# Designing a minibinder against sigma-70

How can a small protein grip a surface where greasy side chains lie among charged ones? This site on the RNA polymerase subunit sigma-70 from Bacteroidota mixes aromatic and aliphatic groups with arginines and carboxylates. Covering the former is generally favorable, while burying the latter costs hydration unless a partner compensates.

Target sequence: MEGCIRKESKAQETLYKAYFGYALSVALLYSNSRDEAVETVDDSFMKVFSEIARFNPAQSFKGWLRKIVINTAIDRIRRNSRNRLLQEELPDWIPNDTPGVESSLSAGEIAAMLGNLPHIHKTVFCLFDIEGYSHEEISKKLKIPESTSRVYLTRARKRMRELYEYNFNHKPGRS

Starting binder, a helical design of 65 residues: MSEMERLKAQASEIAREAVREAGSEEEAYRKARIRSKEMLASQGIDPVPTIDAGLWFAMDPVITQ

The two are predicted to dock like this:
């Protein structure tokens, strides 16, 4: 962190390399392809470099970066709204599910479950239940009515519960 | 117990407290997600969205009961 303030070019490269994988894992949840996710990450890091001098190091850097990546992804979603057909597909290159399916859902399984939702439903679920935005905030971010945000959330939750029960009920709790 | 199973247990307790304090399901969800994020941050755990989603699955059945 401090190196970025004093020796920009090397510190920026080091920071980018250190956090690229994390930022990509966030961006992939809001993207239709890995190429789109990488572009989102690169755009996000341009913002990071311009704002990092104001970052409070007593707070989580990854938490701060996460918000920047999500907001960048949402801006790209809104820009690409006229290409709606592409926003509903799970990217083919997403790694297959990881082997951690025995007692709890893995990151890959959760991403696959989210990929079973229409892109807009998944986006509302992630913004509301995962990130904690209100329906009013989601309405402003996505340019949809609050009532529509509530409907998408209800549908998304129902689908996620169905997928979770199927995956989890075949393997009773192990503890 | 795996680290994820331990985090899920903590999230379930957070959800139980949120239900007792909230006047509605949506208020309980809001309280629970804020506190689960604070819990992860306090433990220095990376705030990966899929971890947060995993915790939501632990909290959801507690809130909807």
């Amino acid at each position: 962190m401090e190196g970025c303030i004093r020796k920009e070019s090397k510190a920026q490269e080091t920071l980018y390399k250190a956090y690229f994988g994390y930022a990509l894992s966030v961006a992939l949840l809001y993207s239709n392809s890995r190429d789109e996710a990488v572009e989102t990450v690169d755009d996000s890091f341009m913002k990071v470099f311009s704002e990092i001098a104001r970052f409070n190091p007593a707070q989580s850097f990854k938490g701060w970066l996460r918000k920047i990546v999500i907001n960048t992804a949402i801006d790209r979603i809104r820009r690409n709204s006229r290409n709606r057909l592409l926003q509903e597909e799970l990217p083919d290159w997403i790694p297959n599910d990881t082997p951690g399916v025995e007692s709890s859902l893995s990151a890959g399984e959760i991403a696959a479950m989210l990929g079973n939702l229409p892109h807009i439903h998944k986006t509302v679920f992630c913004l509301f239940d995962i990130e904690g935005y209100s329906h009013e905030e989601i309405s402003k971010k996505l340019k949809i009515p609050e009532s529509t945000s509530r409907v998408y959330l209800t549908r998304a939750r129902k689908r996620m519960r169905e997928l979770y029960e199927y995956n989890f009920n075949h393997k009773p709790g192990r503890s | 117990m795996s680290e994820m199973e331990r985090l899920k247990a903590q999230a379930s307790e957070i959800a139980r407290e949120a239900v007792r304090e909230a006047g509605s399901e949506e208020e309980a969800y809001r309280k629970a997600r804020i506190r689960s994020k604070e819990m992860l941050a306090s433990q220095g755990i990376d705030p990966v969205p899929t971890i947060d989603a995993g915790l939501w699955f632990a909290m959801d059945p507690v809130i909807t009961q």

All structures and binding effects here are computed predictions, plausible but unmeasured. Mutations are always in the binder. Each variant is built on and compared with the reference, the best design so far.

## Y29R + K37R

In binder helix 2, Tyr29 rests on the target's Arg157 and hydrogen-bonds to Arg161, while Lys37 bonds to the backbone of target Ile130, near Arg66. Predicted binding is essentially unchanged.

Arg37 keeps the backbone bond and adds a salt bridge to target Glu131. Arg29 loses the tyrosine's hydrogen bond and brings positive charge beside the target's arginines. Gain and cost may cancel.

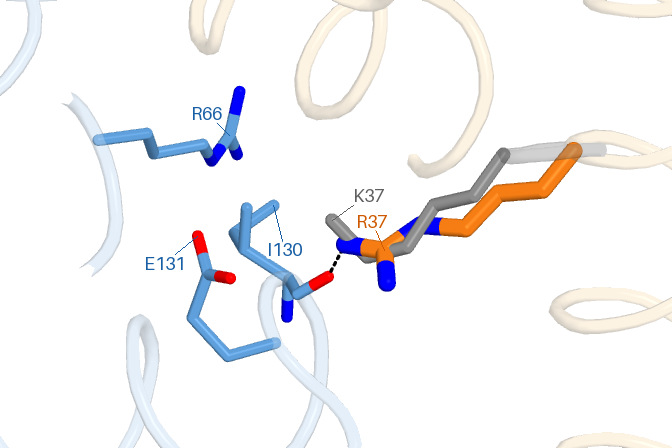
K37R beside target Arg66, Ile130 and Glu131, with the old side chain gray, the new one orange and target residues blue. Here and below, any dashes link polar atoms that lie close in one sampled model; the discussion ignores those that don't recur across predictions.

## E5D + T64K

Glu5, in helix 1, grazes target Ser103 and Arg174; Thr64, ending helix 3, grazes Arg161. With both replaced, predicted binding stays level.

Asp5 brushes target Ser104, Lys64 lies against Arg161 despite their like charges, and binder Ala53 leaves target Ile110. These peripheral positions probably contribute little.

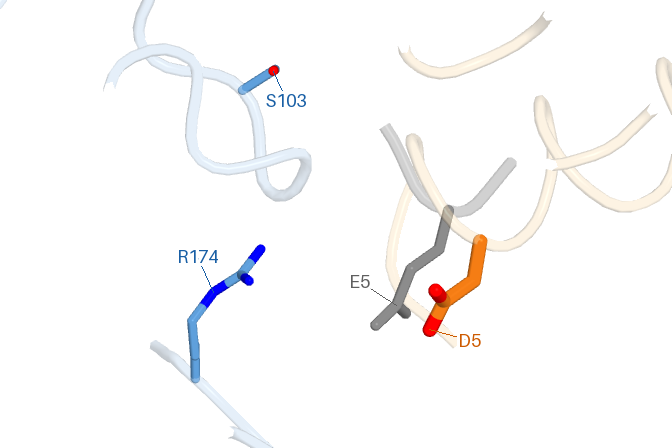
E5D with target Ser103 and Arg174.

## E5Q + W56E

Glu5 sits at the fringe, whereas Trp56 in helix 3 packs against target Phe125, Asp129 and Arg157 and hydrogen-bonds to Asp129. Predicted binding is much weaker, and no reliable bound arrangement emerges.

Trp56 is the likelier cause, though it is not changed alone: glutamate would remove a broad ring and put negative charge beside the target's Asp129.

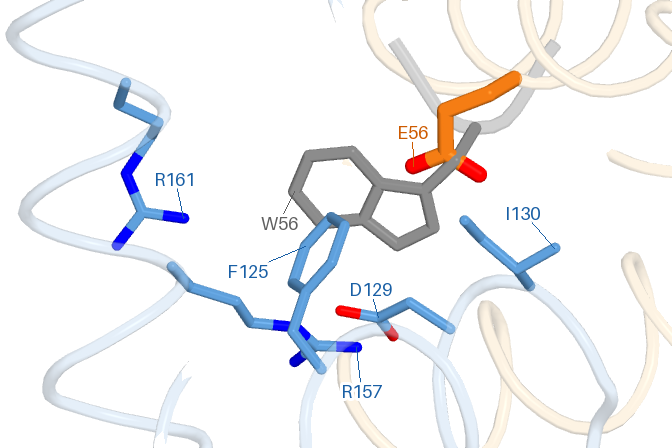
W56E with target Phe125, Asp129 and Arg157.

## K37Y + F57W

Lys37 bonds to the target's Ile130 backbone, and Phe57 in helix 3 sits against target Met113, Met160 and Tyr164. The variant is predicted to bind far more weakly and cannot be placed with confidence.

Tryptophan may be too large for that patch, or tyrosine may be a poor substitute for the flexible lysine. The two effects cannot be separated.

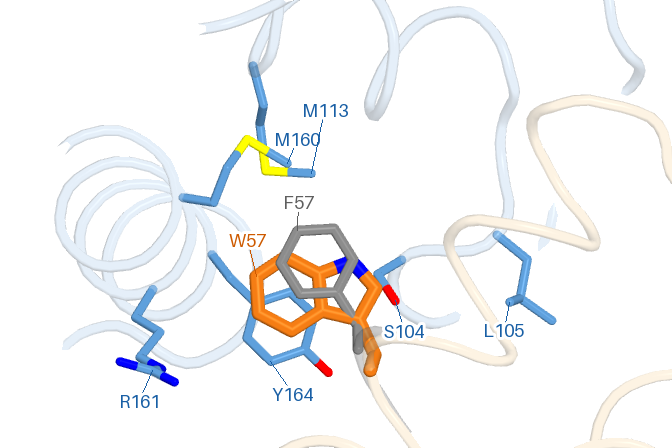
F57W with target Met113, Met160 and Tyr164.

## P47K + F57A

Pro47, in the loop before helix 3, touches target Lys62 and bonds through its backbone to Tyr22 and Arg66. Phe57 covers the target's methionine patch. Predicted binding barely moves.

Lys47 only skims target Tyr22, and Ala57 retains just Tyr164. However, binder Trp56 now reaches target Met160, and binder Thr50 reaches Ala111. This repacking may offset the lost ring.

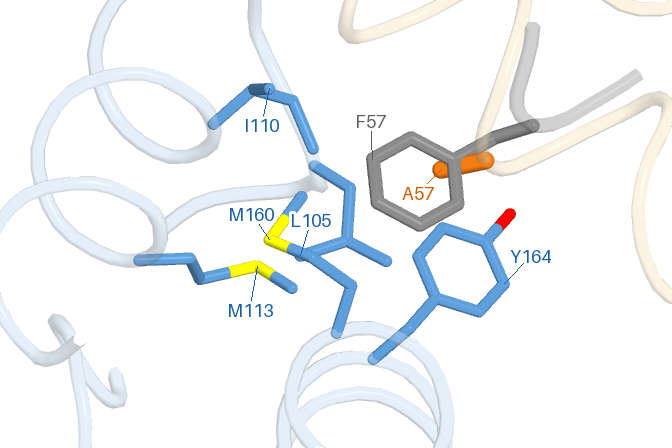
F57A with target Met113, Met160 and Tyr164.

## K8R + R33F

Lys8 in helix 1 lightly touches target Ser104, Leu105 and Tyr164. Arg33 in helix 2 bonds to the target's Phe128 backbone and lies on Gly132. The pair leaves predicted binding about the same.

Arg8 hydrogen-bonds to target Tyr164, and Phe33 spreads over target Ile130, Glu131 and Gly132. The backbone bonds from binder positions 33 and 37 disappear, so the new contacts may merely replace old ones.

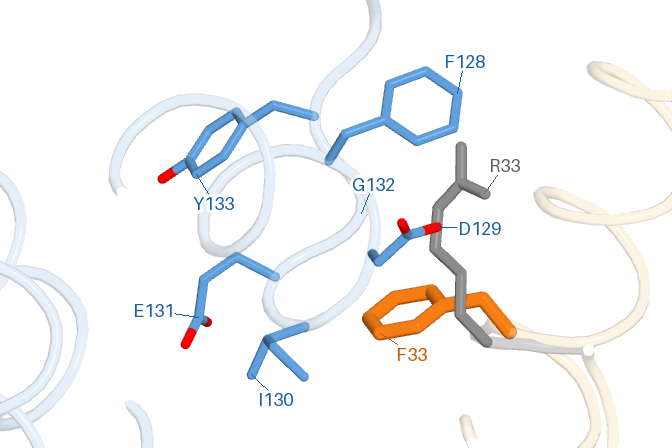
R33F with target Phe128, Ile130, Glu131 and Gly132.

## D60E

Asp60 in helix 3 forms a salt bridge with target Arg161. Lengthening it by a methylene makes predicted binding much weaker.

Glu60 keeps the bridge, and binder Trp56 gains target Met160, but binder Tyr29 loses its bond to Arg161 and binder Ala53 leaves Ile110. The longer acid probably disturbs the geometry around this shared arginine. Conserving charge need not conserve fit.

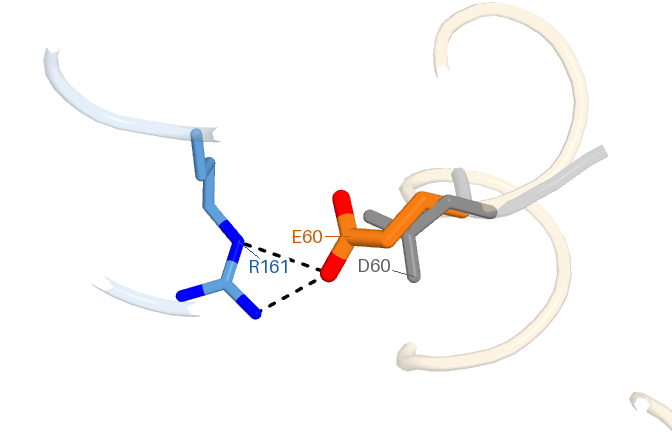
D60E with target Arg161.

## P47L

Pro47 contacts target Lys62 and makes backbone bonds to Tyr22 and Arg66. With leucine here, predicted binding is comparable.

The backbone bonds survive, although the Lys62 contact goes. Elsewhere binder Lys8 gains target Leu105, and binder Trp56 loses its bond to Asp129. Since lysine was also tolerated, position 47 seems undemanding.

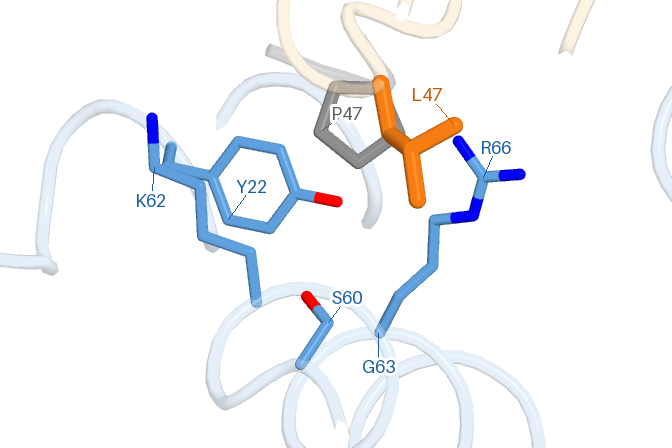
P47L with target Tyr22, Lys62 and Arg66.

## D52M

Asp52 in helix 3 pairs with target Arg66. Methionine gives stronger predicted binding, and this variant becomes the reference.

Met52 gives up the salt bridge and packs against target Ile130, while binder Pro49 loses contact with Arg66. Covering the isoleucine is probably worth more than an ion pair whose partners must shed water to meet.

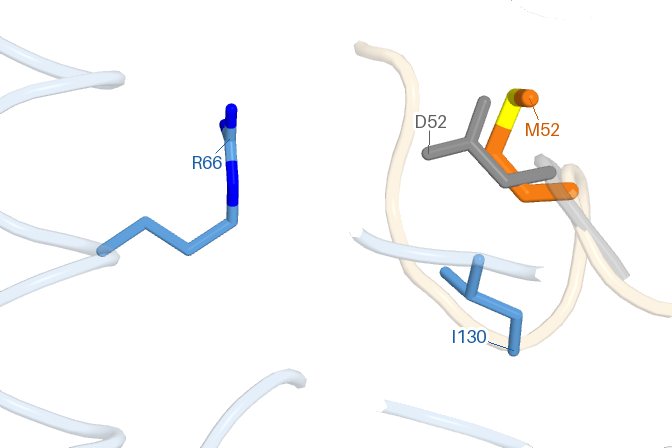
D52M with target Arg66 and Ile130.

## K37L + M52R

Lys37 and Met52 both meet target Ile130, through its backbone and by packing, respectively. Here predicted binding is weaker.

Leu37 makes no lasting contact. Arg52 packs on target Ile130, bonds to its backbone and pairs with Glu131, but also approaches the positive Arg66. That repulsion, the loss of the lysine, or both may outweigh the additions.

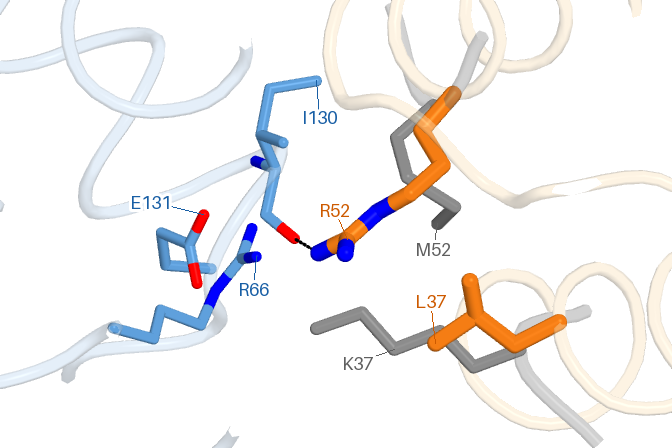
M52R + K37L with target Arg66, Ile130 and Glu131.

## S2Y + P49D

Ser2, at the binder's N-terminus, has no stable target contact. Pro49 starts helix 3 against target Val26 and Leu29. Predicted binding weakens.

Tyr2 remains out of contact. Asp49 pairs with target Arg66 but leaves Val26 and nears the negative Glu131, and binder Met52 loses Ile130. A carboxylate probably suits this largely nonpolar spot poorly.

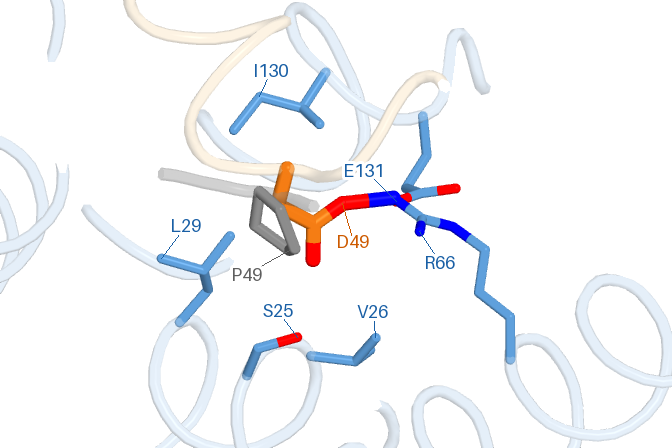
P49D with target Val26, Leu29, Arg66 and Glu131.

## K8M + D46E

Lys8 grazes target Tyr164, and the loop residue Asp46 forms a salt bridge with target Lys62. The variant's predicted binding is stronger, making it the new reference.

Met8 still only grazes the tyrosine. Glu46 lies along target Lys62 and reaches Arg66, the former partner of binder Asp52. The extra reach may help, as may removing the charge at position 8; neither is tested alone.

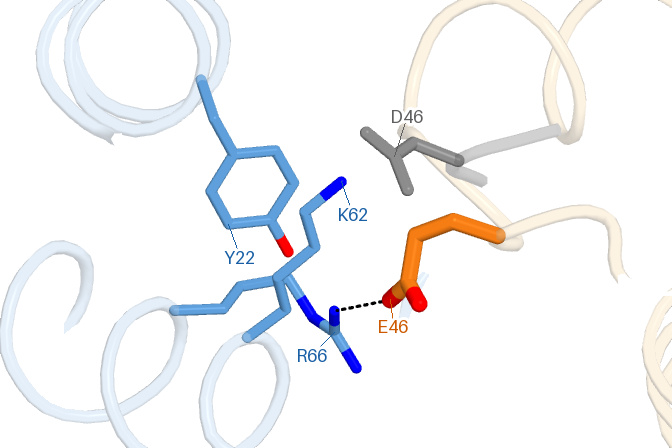
D46E with target Tyr22, Lys62 and Arg66.

## F57L

Phe57 now touches target Leu105 as well as Met113, Met160 and Tyr164. Leucine makes no appreciable difference to predicted binding.

Leu57 keeps all but Leu105, and binder Met4 gains target Ile110 while binder Thr50 loses Ala107. As with alanine, the patch apparently accepts a smaller nonpolar residue.

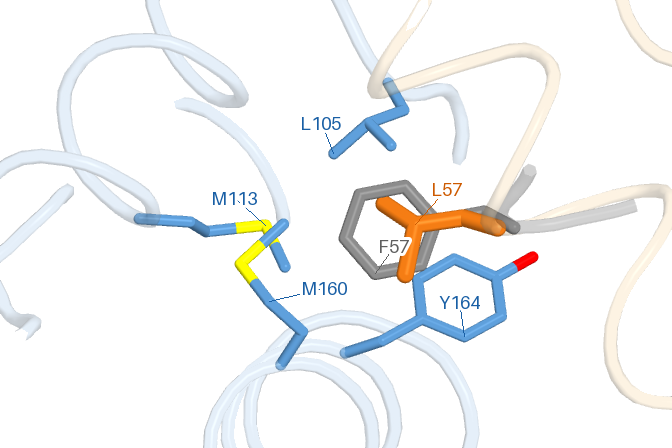
F57L with target Leu105, Met113, Met160 and Tyr164.

## E46D + V48T

Glu46 pairs with target Arg66, and its loop neighbor Val48 rests on target Tyr22. Predicted binding holds roughly steady.

Asp46 returns to target Lys62, and Thr48 makes no persistent contact. Either acid seems workable, which cautions against crediting the earlier gain to Glu46 alone.

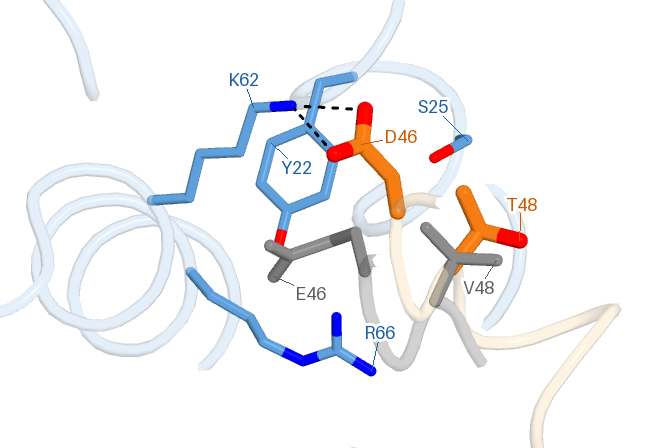
E46D + V48T with target Tyr22, Lys62 and Arg66.

## P49M + T50W

At the start of helix 3, Pro49 meets target Val26 and Leu29, and Thr50 meets Ala107 and Ile110. Enlarging both yields far weaker predicted binding.

The binder shifts: Met49 lands on target Ala107, and Trp50 scarcely reaches Arg66. Even the distant links from binder Glu26 to target Arg157 and binder Tyr29 to target Arg161 break. The added bulk probably cannot fit the original arrangement.

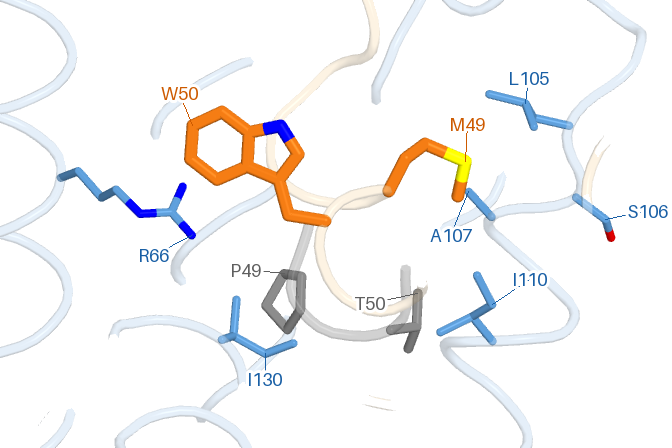
P49M + T50W, with the old binder laid onto the new pose, near target Arg66, Ala107 and Ile110.

## R33H + G54N

Arg33 lies over target Ile130 and Gly132, while Gly54 in helix 3 barely reaches Leu105 and Ile110. Predicted binding is stronger, and both mutations enter the reference.

His33 hydrogen-bonds to the backbone of target Asp129 and Gly132 and packs along Ile130 to Gly132. Asn54 packs on target Ser104 and Leu105, bonding to the latter's backbone. Binder Arg30 gains target Phe128 and Ser134, binder Glu26 switches from Arg157 to Arg150, and binder Lys37 releases the Ile130 backbone. Both new residues plausibly help by satisfying exposed backbone groups, though their shares are unknown.

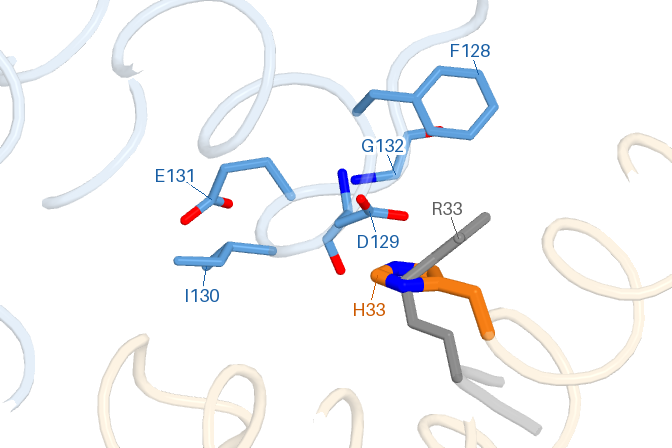
R33H with target Asp129, Ile130, Glu131 and Gly132.

## The resulting design

The best design carries K8M + R33H + D46E + D52M + G54N. Its predicted binding is much stronger than the starting binder's, and its interface is modelled with confidence.

Final sequence: MSEMERLMAQASEIAREAVREAGSEEEAYRKAHIRSKEMLASQGIEPVPTIMANLWFAMDPVITQ

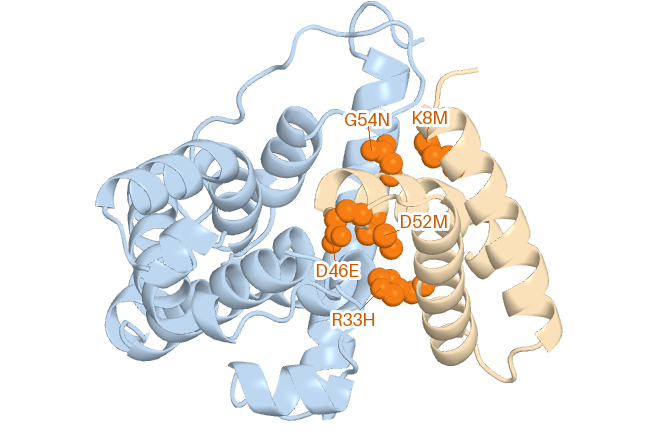
The final complex, with the target pale blue, the binder pale orange and side chains that differ from the start as orange spheres.

## What this target wants

The predictions favor a closely fitted helix 3. Trp56 appears central, covering target Phe125 and bonding to Asp129. Compact Pro49 and Thr50 suit the surfaces at target Val26, Leu29, Ala107 and Ile110. Methionine at binder position 52 covers target Ile130, and position 57 accepts phenylalanine or a smaller nonpolar residue against target Met113, Met160 and Tyr164.

Around this core, the predictions favor precisely placed polar groups: binder Asp60 and Tyr29 at target Arg161, and an acid at binder position 46 facing target Lys62 or Arg66. His33 and Asn54, favored as a pair, bond to the target's backbone, as does lysine or arginine at binder position 37.

The clearest substitution to avoid is glutamate at binder position 60. Paired mutations also warn, less conclusively, against an acid at 49 or 56, extra bulk at 49, 50 or 57, arginine at 52, and leucine or tyrosine at 37. At this site, a new salt bridge alone is a poor guide to stronger predicted binding.